# Mutating a minibinder against a Sphingobium DUF1330 protein

A histidine stands out from an alanine-rich helix in the target, a DUF1330 domain-containing protein from an unclassified Sphingobium, with acidic residues lining much of the surrounding site. All structures and binding effects described here are computed, with none measured at the bench.

Target sequence: MTIYIVSAMDKHDERLYAEYEADAHATFAGHDDIEILAISDHVRAIEGEPPGQRMVLIRAADEAAFDRWYHSPAYQAAKAKRLAASHARFTVMLD

Starting binder: ERERERELRELFEELRRAKFRNYPDYQRAVRRILRLFANSEENFRIYQRVSREFFEDFYEFFRRR

Computed backbone of the complex, before any changes:
């Protein structure tokens, strides 16, 4: 069953975050059941408060597809840089 | 600024044509480009702008046969 993952964060080390992005984007190879639908560094609230400066929207074919990518050794290695370079507001699954 | 942006676009175009054998080699090549442009705020802003464009193209490349 198709699911969506929404992430919001604030970057505080743009160069380290750029290293994360350089490492991470190739990790989607072989995971054609994961799709990045949107990325924005300029989040505007229509109602309420902006949840963060940057948001990412991902679609996965199912939870298992997301888990295989998210817990892959390659992505986990890249993730360490993201966590060091940003303050996570949330990462949530909409199923 | 324009000359640096042109240089960066050429580096990414060479990367696209390289037909990497594996993803670690590709990752190292992208990191090398980042290091070349991380030495000043002006160069880094150029890198941020251009790399976003190429990463979007690169995702398409991996999805298509």
């Amino acid at each position: 069953m198709t699911i969506y993952i929404v992430s919001a964060m604030d970057k505080h080390d743009e160069r380290l975050y750029a290293e994360y992005e350089a490492d991470a984007h190739a990790t989607f190879a072989g995971h054609d059941d994961i799709e990045i639908l949107a990325i924005s560094d300029h989040v505007r609230a229509i109602e309420g408060e902006p949840p963060g400066q940057r948001m990412v929207l991902i679609r996965a074919a199912d939870e298992a597809a997301f888990d295989r990518w998210y817990h892959s050794p390659a992505y986990q290695a890249a993730k360490a840089k993201r966590l060091a370079a940003s303050h996570a507001r949330f990462t949530v699954m909409l199923d | 600024e324009r000359e640096r942006e042109r240089e960066l676009r050429e580096l990414f175009e060479e990367l696209r044509r390289a037909k990497f054998r594996n993803y670690p080699d590709y990752q190292r090549a992208v990191r090398r480009i980042l290091r070349l442009f991380a030495n000043s705020e002006e160069n880094f802003r150029i890198y941020q702008r251009v790399s976003r464009e190429f990463f979007e193209d690169f995702y398409e490349f991996f999805r298509r046969r």

The 65-residue binder meets the target through its second and third helices and their connecting loop. Each round mutates the template, meaning the best design so far.

## Round 1: Y47I

When it comes to Y47I, predicted binding gets worse. The binder's Tyr47, in helix 3, only grazes target Ala18 and Ala22, and the variant has no reliable pose. Such light contact hardly explains the loss, although β-branched isoleucine may suit the helix less well.

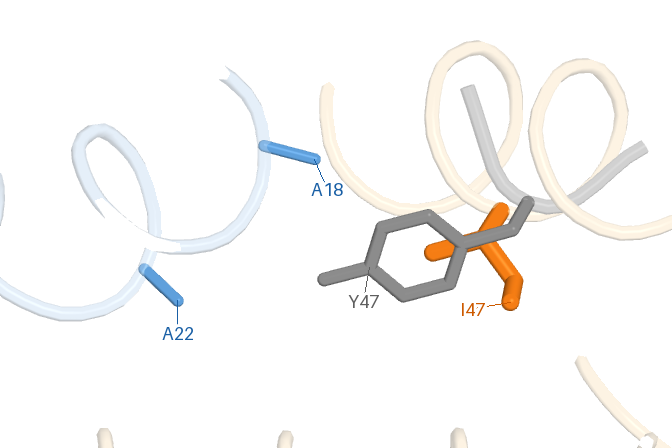
Y47I overlaid on the earlier pose near target Ala18 and Ala22, with the old side chain gray, the new one orange and target residues blue. Throughout, dashed lines are the polar contacts of just the one model drawn; a bond that most other predictions lack is treated as absent in the text.

## Round 2: V30R + R31K + E41K + Y59F

With V30R + R31K + E41K + Y59F, modelled binding comes out weaker than for the template. Originally, binder Val30 rests on target Ala22, Arg31 and Glu41 form salt bridges with target Asp23 and Arg15, and Tyr59 lies against target His25, Phe28 and Ile36. The variant cannot be placed confidently. Charge reversal opposite Arg15 is one plausible cause, but no mutation is isolated.

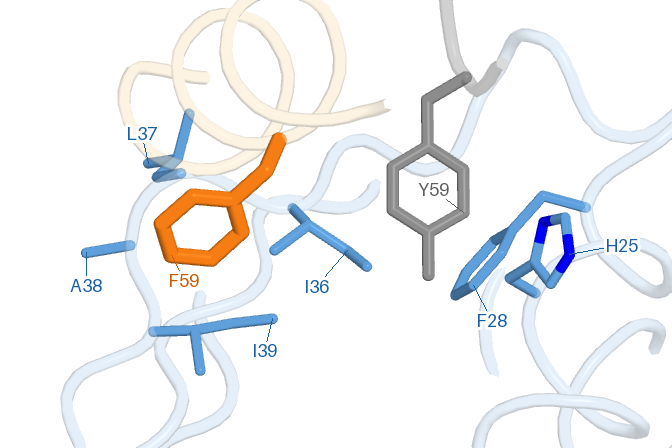
Y59F overlaid on the earlier pose near target His25, Phe28 and Ile36.

## Round 3: R2E

For the R2E variant, predicted binding deteriorates. Binder Arg2, in helix 1, has no lasting contact with the target, yet the pose becomes uncertain. The contacts offer no explanation.

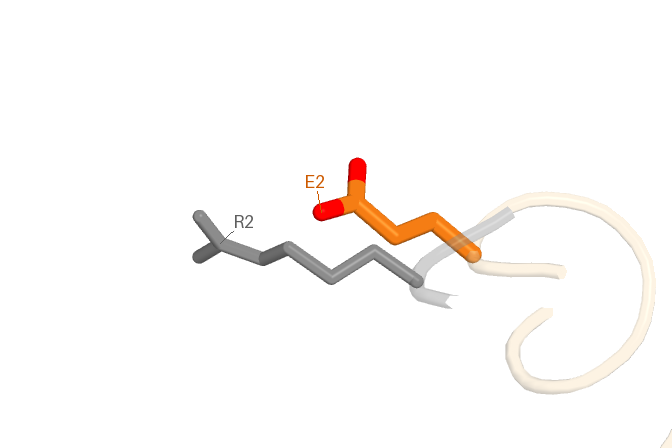
R2E, with no target residue near enough to draw.

## Round 4: Q27E + E41N + F62Q + R63Y

As for Q27E + E41N + F62Q + R63Y, computed binding gets worse. In the template, binder Gln27 hydrogen-bonds to the backbone of target Asp23, Glu41 pairs with target Arg15, and Phe62 and Arg63 lean on target Ala29 and Glu35. No dependable pose remains. Glutamate's charged side chain cannot donate a hydrogen bond and may repel Asp23, though the other mutations could matter equally.

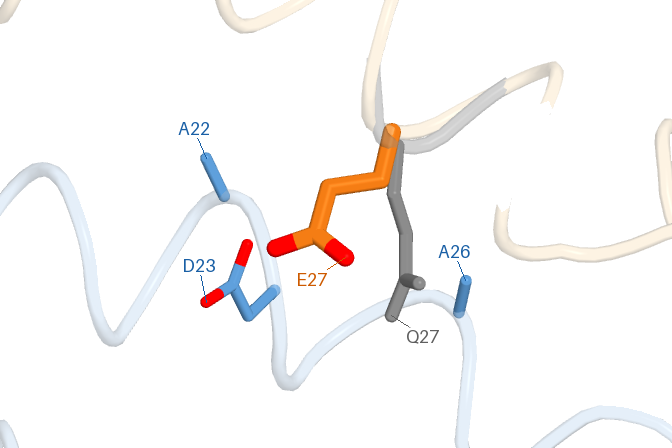
Q27E overlaid on the earlier pose near target Ala22, Asp23 and Ala26.

## Round 5: Q27Y

With Q27Y, binding is predicted to be weaker than for the template. This mutation alone replaces the helix 2 glutamine that touches and hydrogen-bonds to target Asp23, leaving the binder's placement unresolved. A slender, flexible amide probably fits against the target's backbone better than a rigid ring.

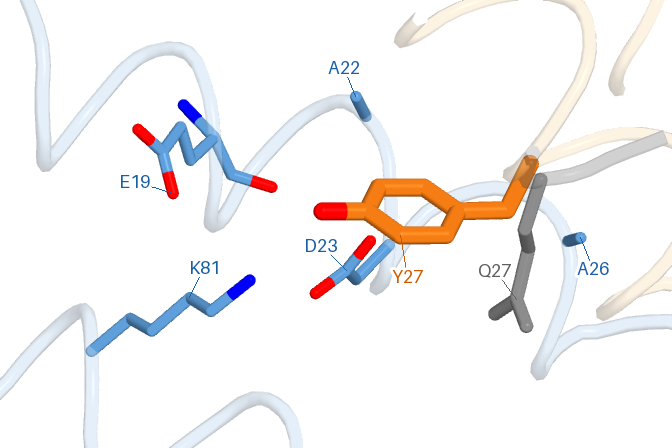
Q27Y overlaid on the earlier pose near target Ala22, Asp23 and Ala26.

## Round 6: R2E + Y23F + V30F + Y47F

For the R2E + Y23F + V30F + Y47F variant, modelled binding deteriorates, and no pose is convincing. Binder Tyr23 originally covers target Ala26 and Ala29, Val30 sits on target Ala22, and Tyr47 is peripheral. Phenylalanine may crowd position 30, but the set includes R2E, already unfavorable alone.

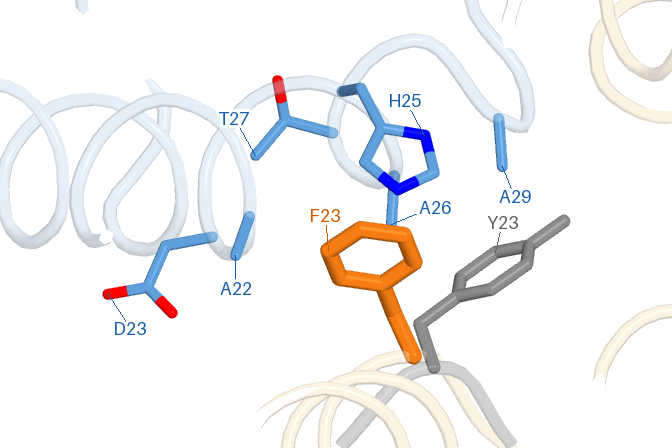
Y23F overlaid on the earlier pose near target Ala26 and Ala29.

## Round 7: N39D + S40D + Y59Q + F62T

When it comes to N39D + S40D + Y59Q + F62T, predicted binding gets far better, and all four enter the template. Binder Tyr59's packing on target His25, Phe28 and Ile36 gives way to Gln59, which touches Ile36 and hydrogen-bonds to its backbone. An amide suits an exposed strand backbone, which may explain part of the gain.

Binder Phe62 rested on target Ala29, whereas Thr62 merely brushes target Asp32. In the binder's loop, position 39 stays out of steady contact, and Asp40 only skims target Arg15, losing Ser40's backbone hydrogen bond. The individual contributions cannot be separated.

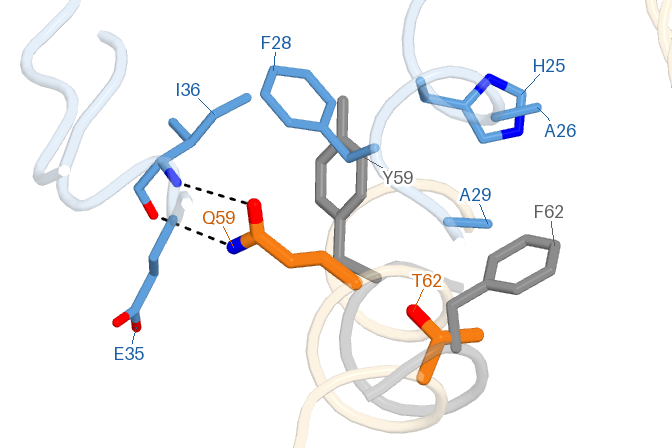
Y59Q + F62T near target His25, Phe28, Ala29 and Ile36.

## Round 8: Q48R

With Q48R, computed binding comes out stronger than for the template, and the mutation is kept. At this helix 3 position, a hydrogen bond to target Glu14 becomes a salt bridge. As the only mutation, arginine earns the credit, probably by adding charge attraction to an existing polar contact.

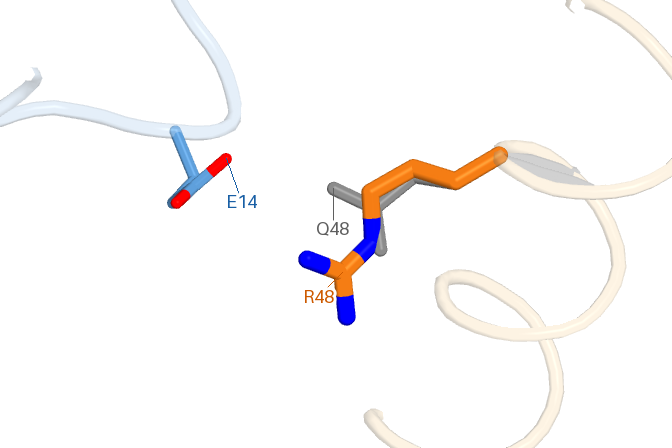
Q48R beside target Glu14.

## Round 9: A18L + Y23W + F61R

For the A18L + Y23W + F61R variant, predicted binding improves, and all three are carried forward. In the template, binder Tyr23 hydrogen-bonds to the backbone of target Asp23 and Thr27 and touches Ala26, Thr27 and Ala74. Trp23 instead lies on target Ala26 and Ala29, while binder Gln27 and Phe58 gain contacts with those alanines, respectively.

A broad indole plausibly suits this low, nonpolar surface. Binder positions 18 and 61 make no steady contact before or after, but could contribute indirectly.

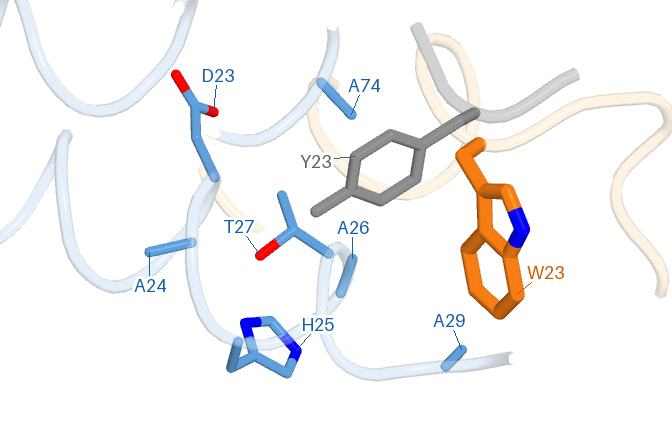
Y23W near target Asp23, Ala26, Thr27 and Ala29.

## Round 10: Y26F + D40N + R63P

As for Y26F + D40N + R63P, modelled binding gets far worse, and the pose changes. Binder Phe26 still touches target His25 but loses tyrosine's hydrogen bond to it and the contact with target Ala26. Asn40 drifts out of contact with target Arg15.

The template's Arg63 forms a salt bridge with target Glu35 and hydrogen bonds to the backbone of Asp32 and Ile34, whereas Pro63 just grazes target His42. Losing polar anchors on both helices may explain the shift.

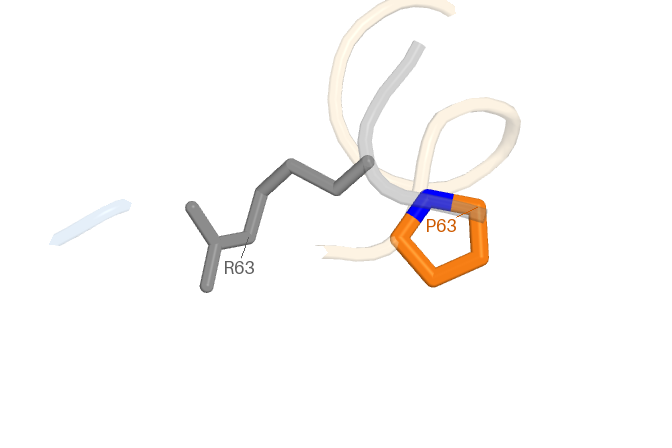
R63P, with the old binder overlaid on the new pose and no target residue near enough to draw.

## Round 11: Y26N + V30K + F55L + F58S

With Y26N + V30K + F55L + F58S, predicted binding comes out far weaker than for the template, with no trustworthy pose. All four original side chains pack around target His25, and between them also cover Glu21, Ala22, Ala26 and Ala29. Removing three rings and introducing a charge probably dismantles this enclosure.

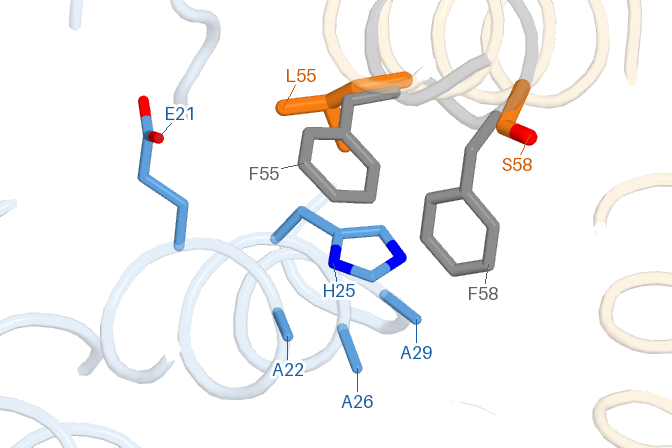
F55L + F58S overlaid on the earlier pose near target Glu21, His25, Ala26 and Ala29.

## Round 12: Q27F + R48L + Q59E

For the Q27F + R48L + Q59E variant, computed binding deteriorates sharply, and the pose is uncertain. The original residues hydrogen-bond to target Asp23's backbone, pair with Glu14 and hydrogen-bond to Ile36's backbone, respectively. Neither phenylalanine nor leucine can supply such polar contacts, and binder Glu59 may be repelled by target Glu35.

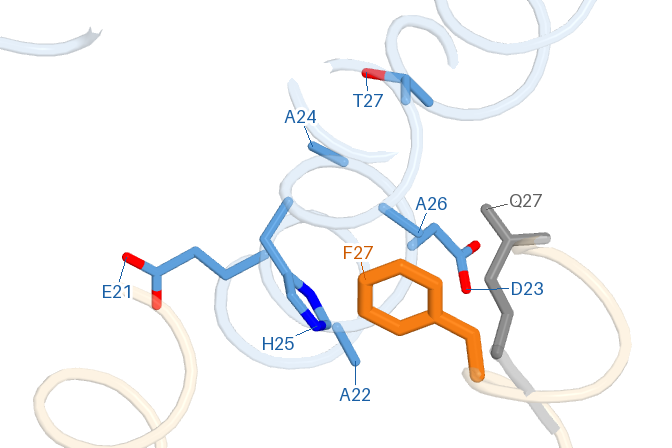
Q27F overlaid on the earlier pose near target Asp23 and Ala26.

## Round 13: F44I

When it comes to F44I, predicted binding gets far worse. Binder Phe44, in helix 3, spreads over target Glu14, Arg15 and Ala18, and with isoleucine no pose is secure. Hydrophobicity alone appears insufficient, probably because spanning these residues takes a ring's reach and flat face.

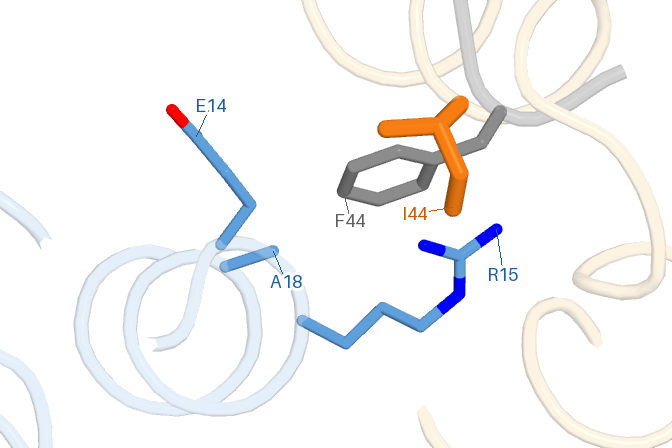
F44I overlaid on the earlier pose near target Glu14, Arg15 and Ala18.

## Round 14: Q27I + R48Q + R63V

With Q27I + R48Q + R63V, modelled binding comes out far weaker than for the template. Binder Ile27 still packs on target Asp23 and Ala26, and Val63 on target Glu35, but their predecessors' hydrogen bonds and the Glu35 salt bridge disappear. Gln48 scarcely reaches target Glu14, undoing the round 8 salt bridge.

Binder Phe55 gains contact with target Ala22, while Val30, Arg31 and Phe58 each lose some packing. Nonpolar contact seems unable to replace the lost polar interactions.

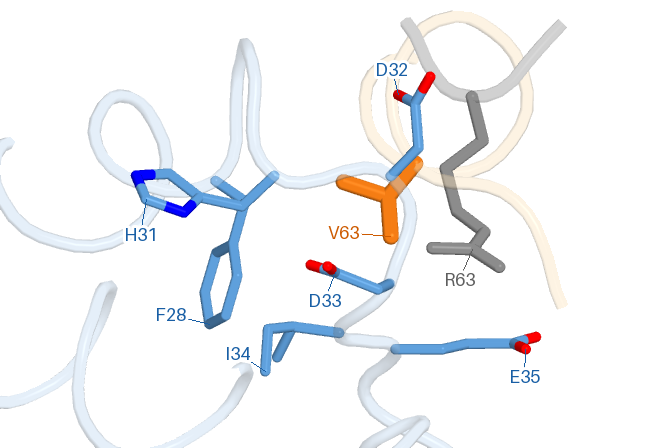
R63V near target Asp32, Ile34 and Glu35.

## Round 15: A38E

For the A38E variant, predicted binding persists essentially unchanged, and the template keeps its alanine. Both residues at this loop position touch target Arg15 and hydrogen-bond to it through their backbone, which may explain the tolerance. Glutamate adds no salt bridge and sits near the like-charged target Glu19.

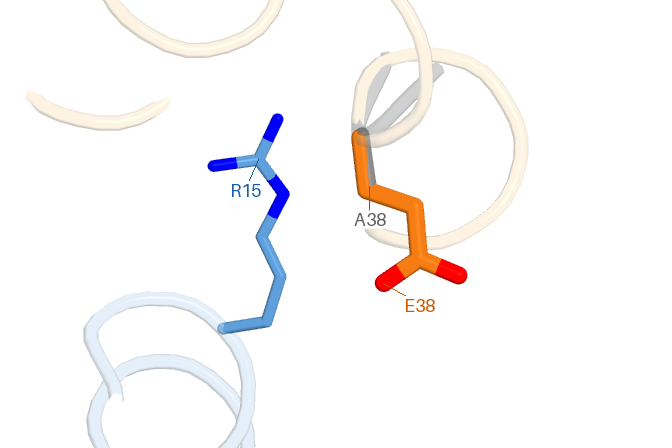
A38E beside target Arg15.

## Round 16: Y47H + R48Q + R52Y + F54L

As for Y47H + R48Q + R52Y + F54L, computed binding gets far worse, with no credible pose. Binder Tyr47 and Phe54 only brush the target, at Ala18 and Ala22 and at His25, respectively. Arg48 and Arg52 form salt bridges with target Glu14 and Asp41, despite its nearby Lys11 and Arg54. Losing both bridges is a likely cause, though the lighter contacts may also matter.

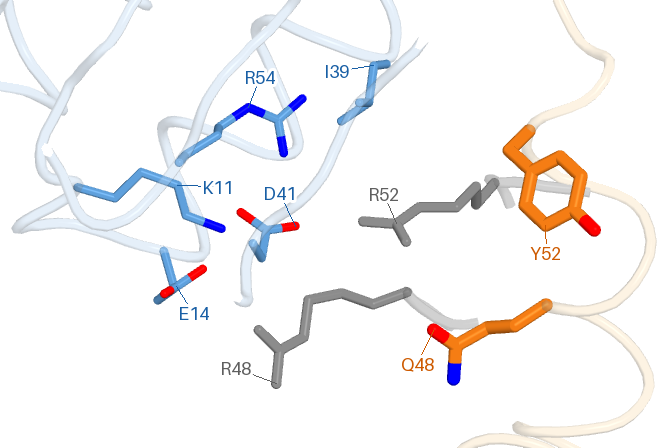
R52Y + R48Q overlaid on the earlier pose near target Lys11, Glu14, Asp41 and Arg54.

## What the target asks of a binder

The overall best design comes from round 9 and carries A18L + Y23W + N39D + S40D + Q48R + Y59Q + F61R + F62T. Its interface is confidently modelled, and its predicted binding is far better than at the start.

Final binder: ERERERELRELFEELRRLKFRNWPDYQRAVRRILRLFADDEENFRIYRRVSREFFEDFQERTRRR

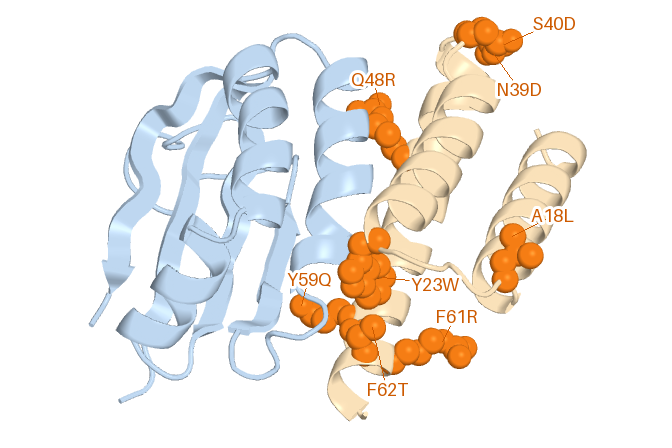
The final complex, with the target pale blue, the binder pale orange and side chains that differ from the start as orange spheres.

The predictions favor a nonpolar, largely aromatic cover for the target's helix. Binder Tyr26, Val30, Phe55 and Phe58 surround target His25, Trp23 and Leu34 lie on the neighboring alanines, and Phe44 spans target Glu14, Arg15 and Ala18.

Around this core, they favor complementary charges: binder Arg31, Arg48, Arg52 and Arg63 opposite target Asp23, Glu14, Asp41 and Glu35, and binder Glu41 opposite target Arg15. Glutamines at binder positions 27 and 59 reach the target's backbone. Single mutations directly support Gln27, Phe44, Tyr47 and Arg48, along with the unexplained Arg2, while the other preferences rest on contacts and combined mutations.

The predictions argue against shrinking the core aromatics, exchanging polar anchors for hydrophobic side chains, and placing acids beside the target's own. Binder position 38, which hydrogen-bonds through its backbone, accepts either alanine or glutamate.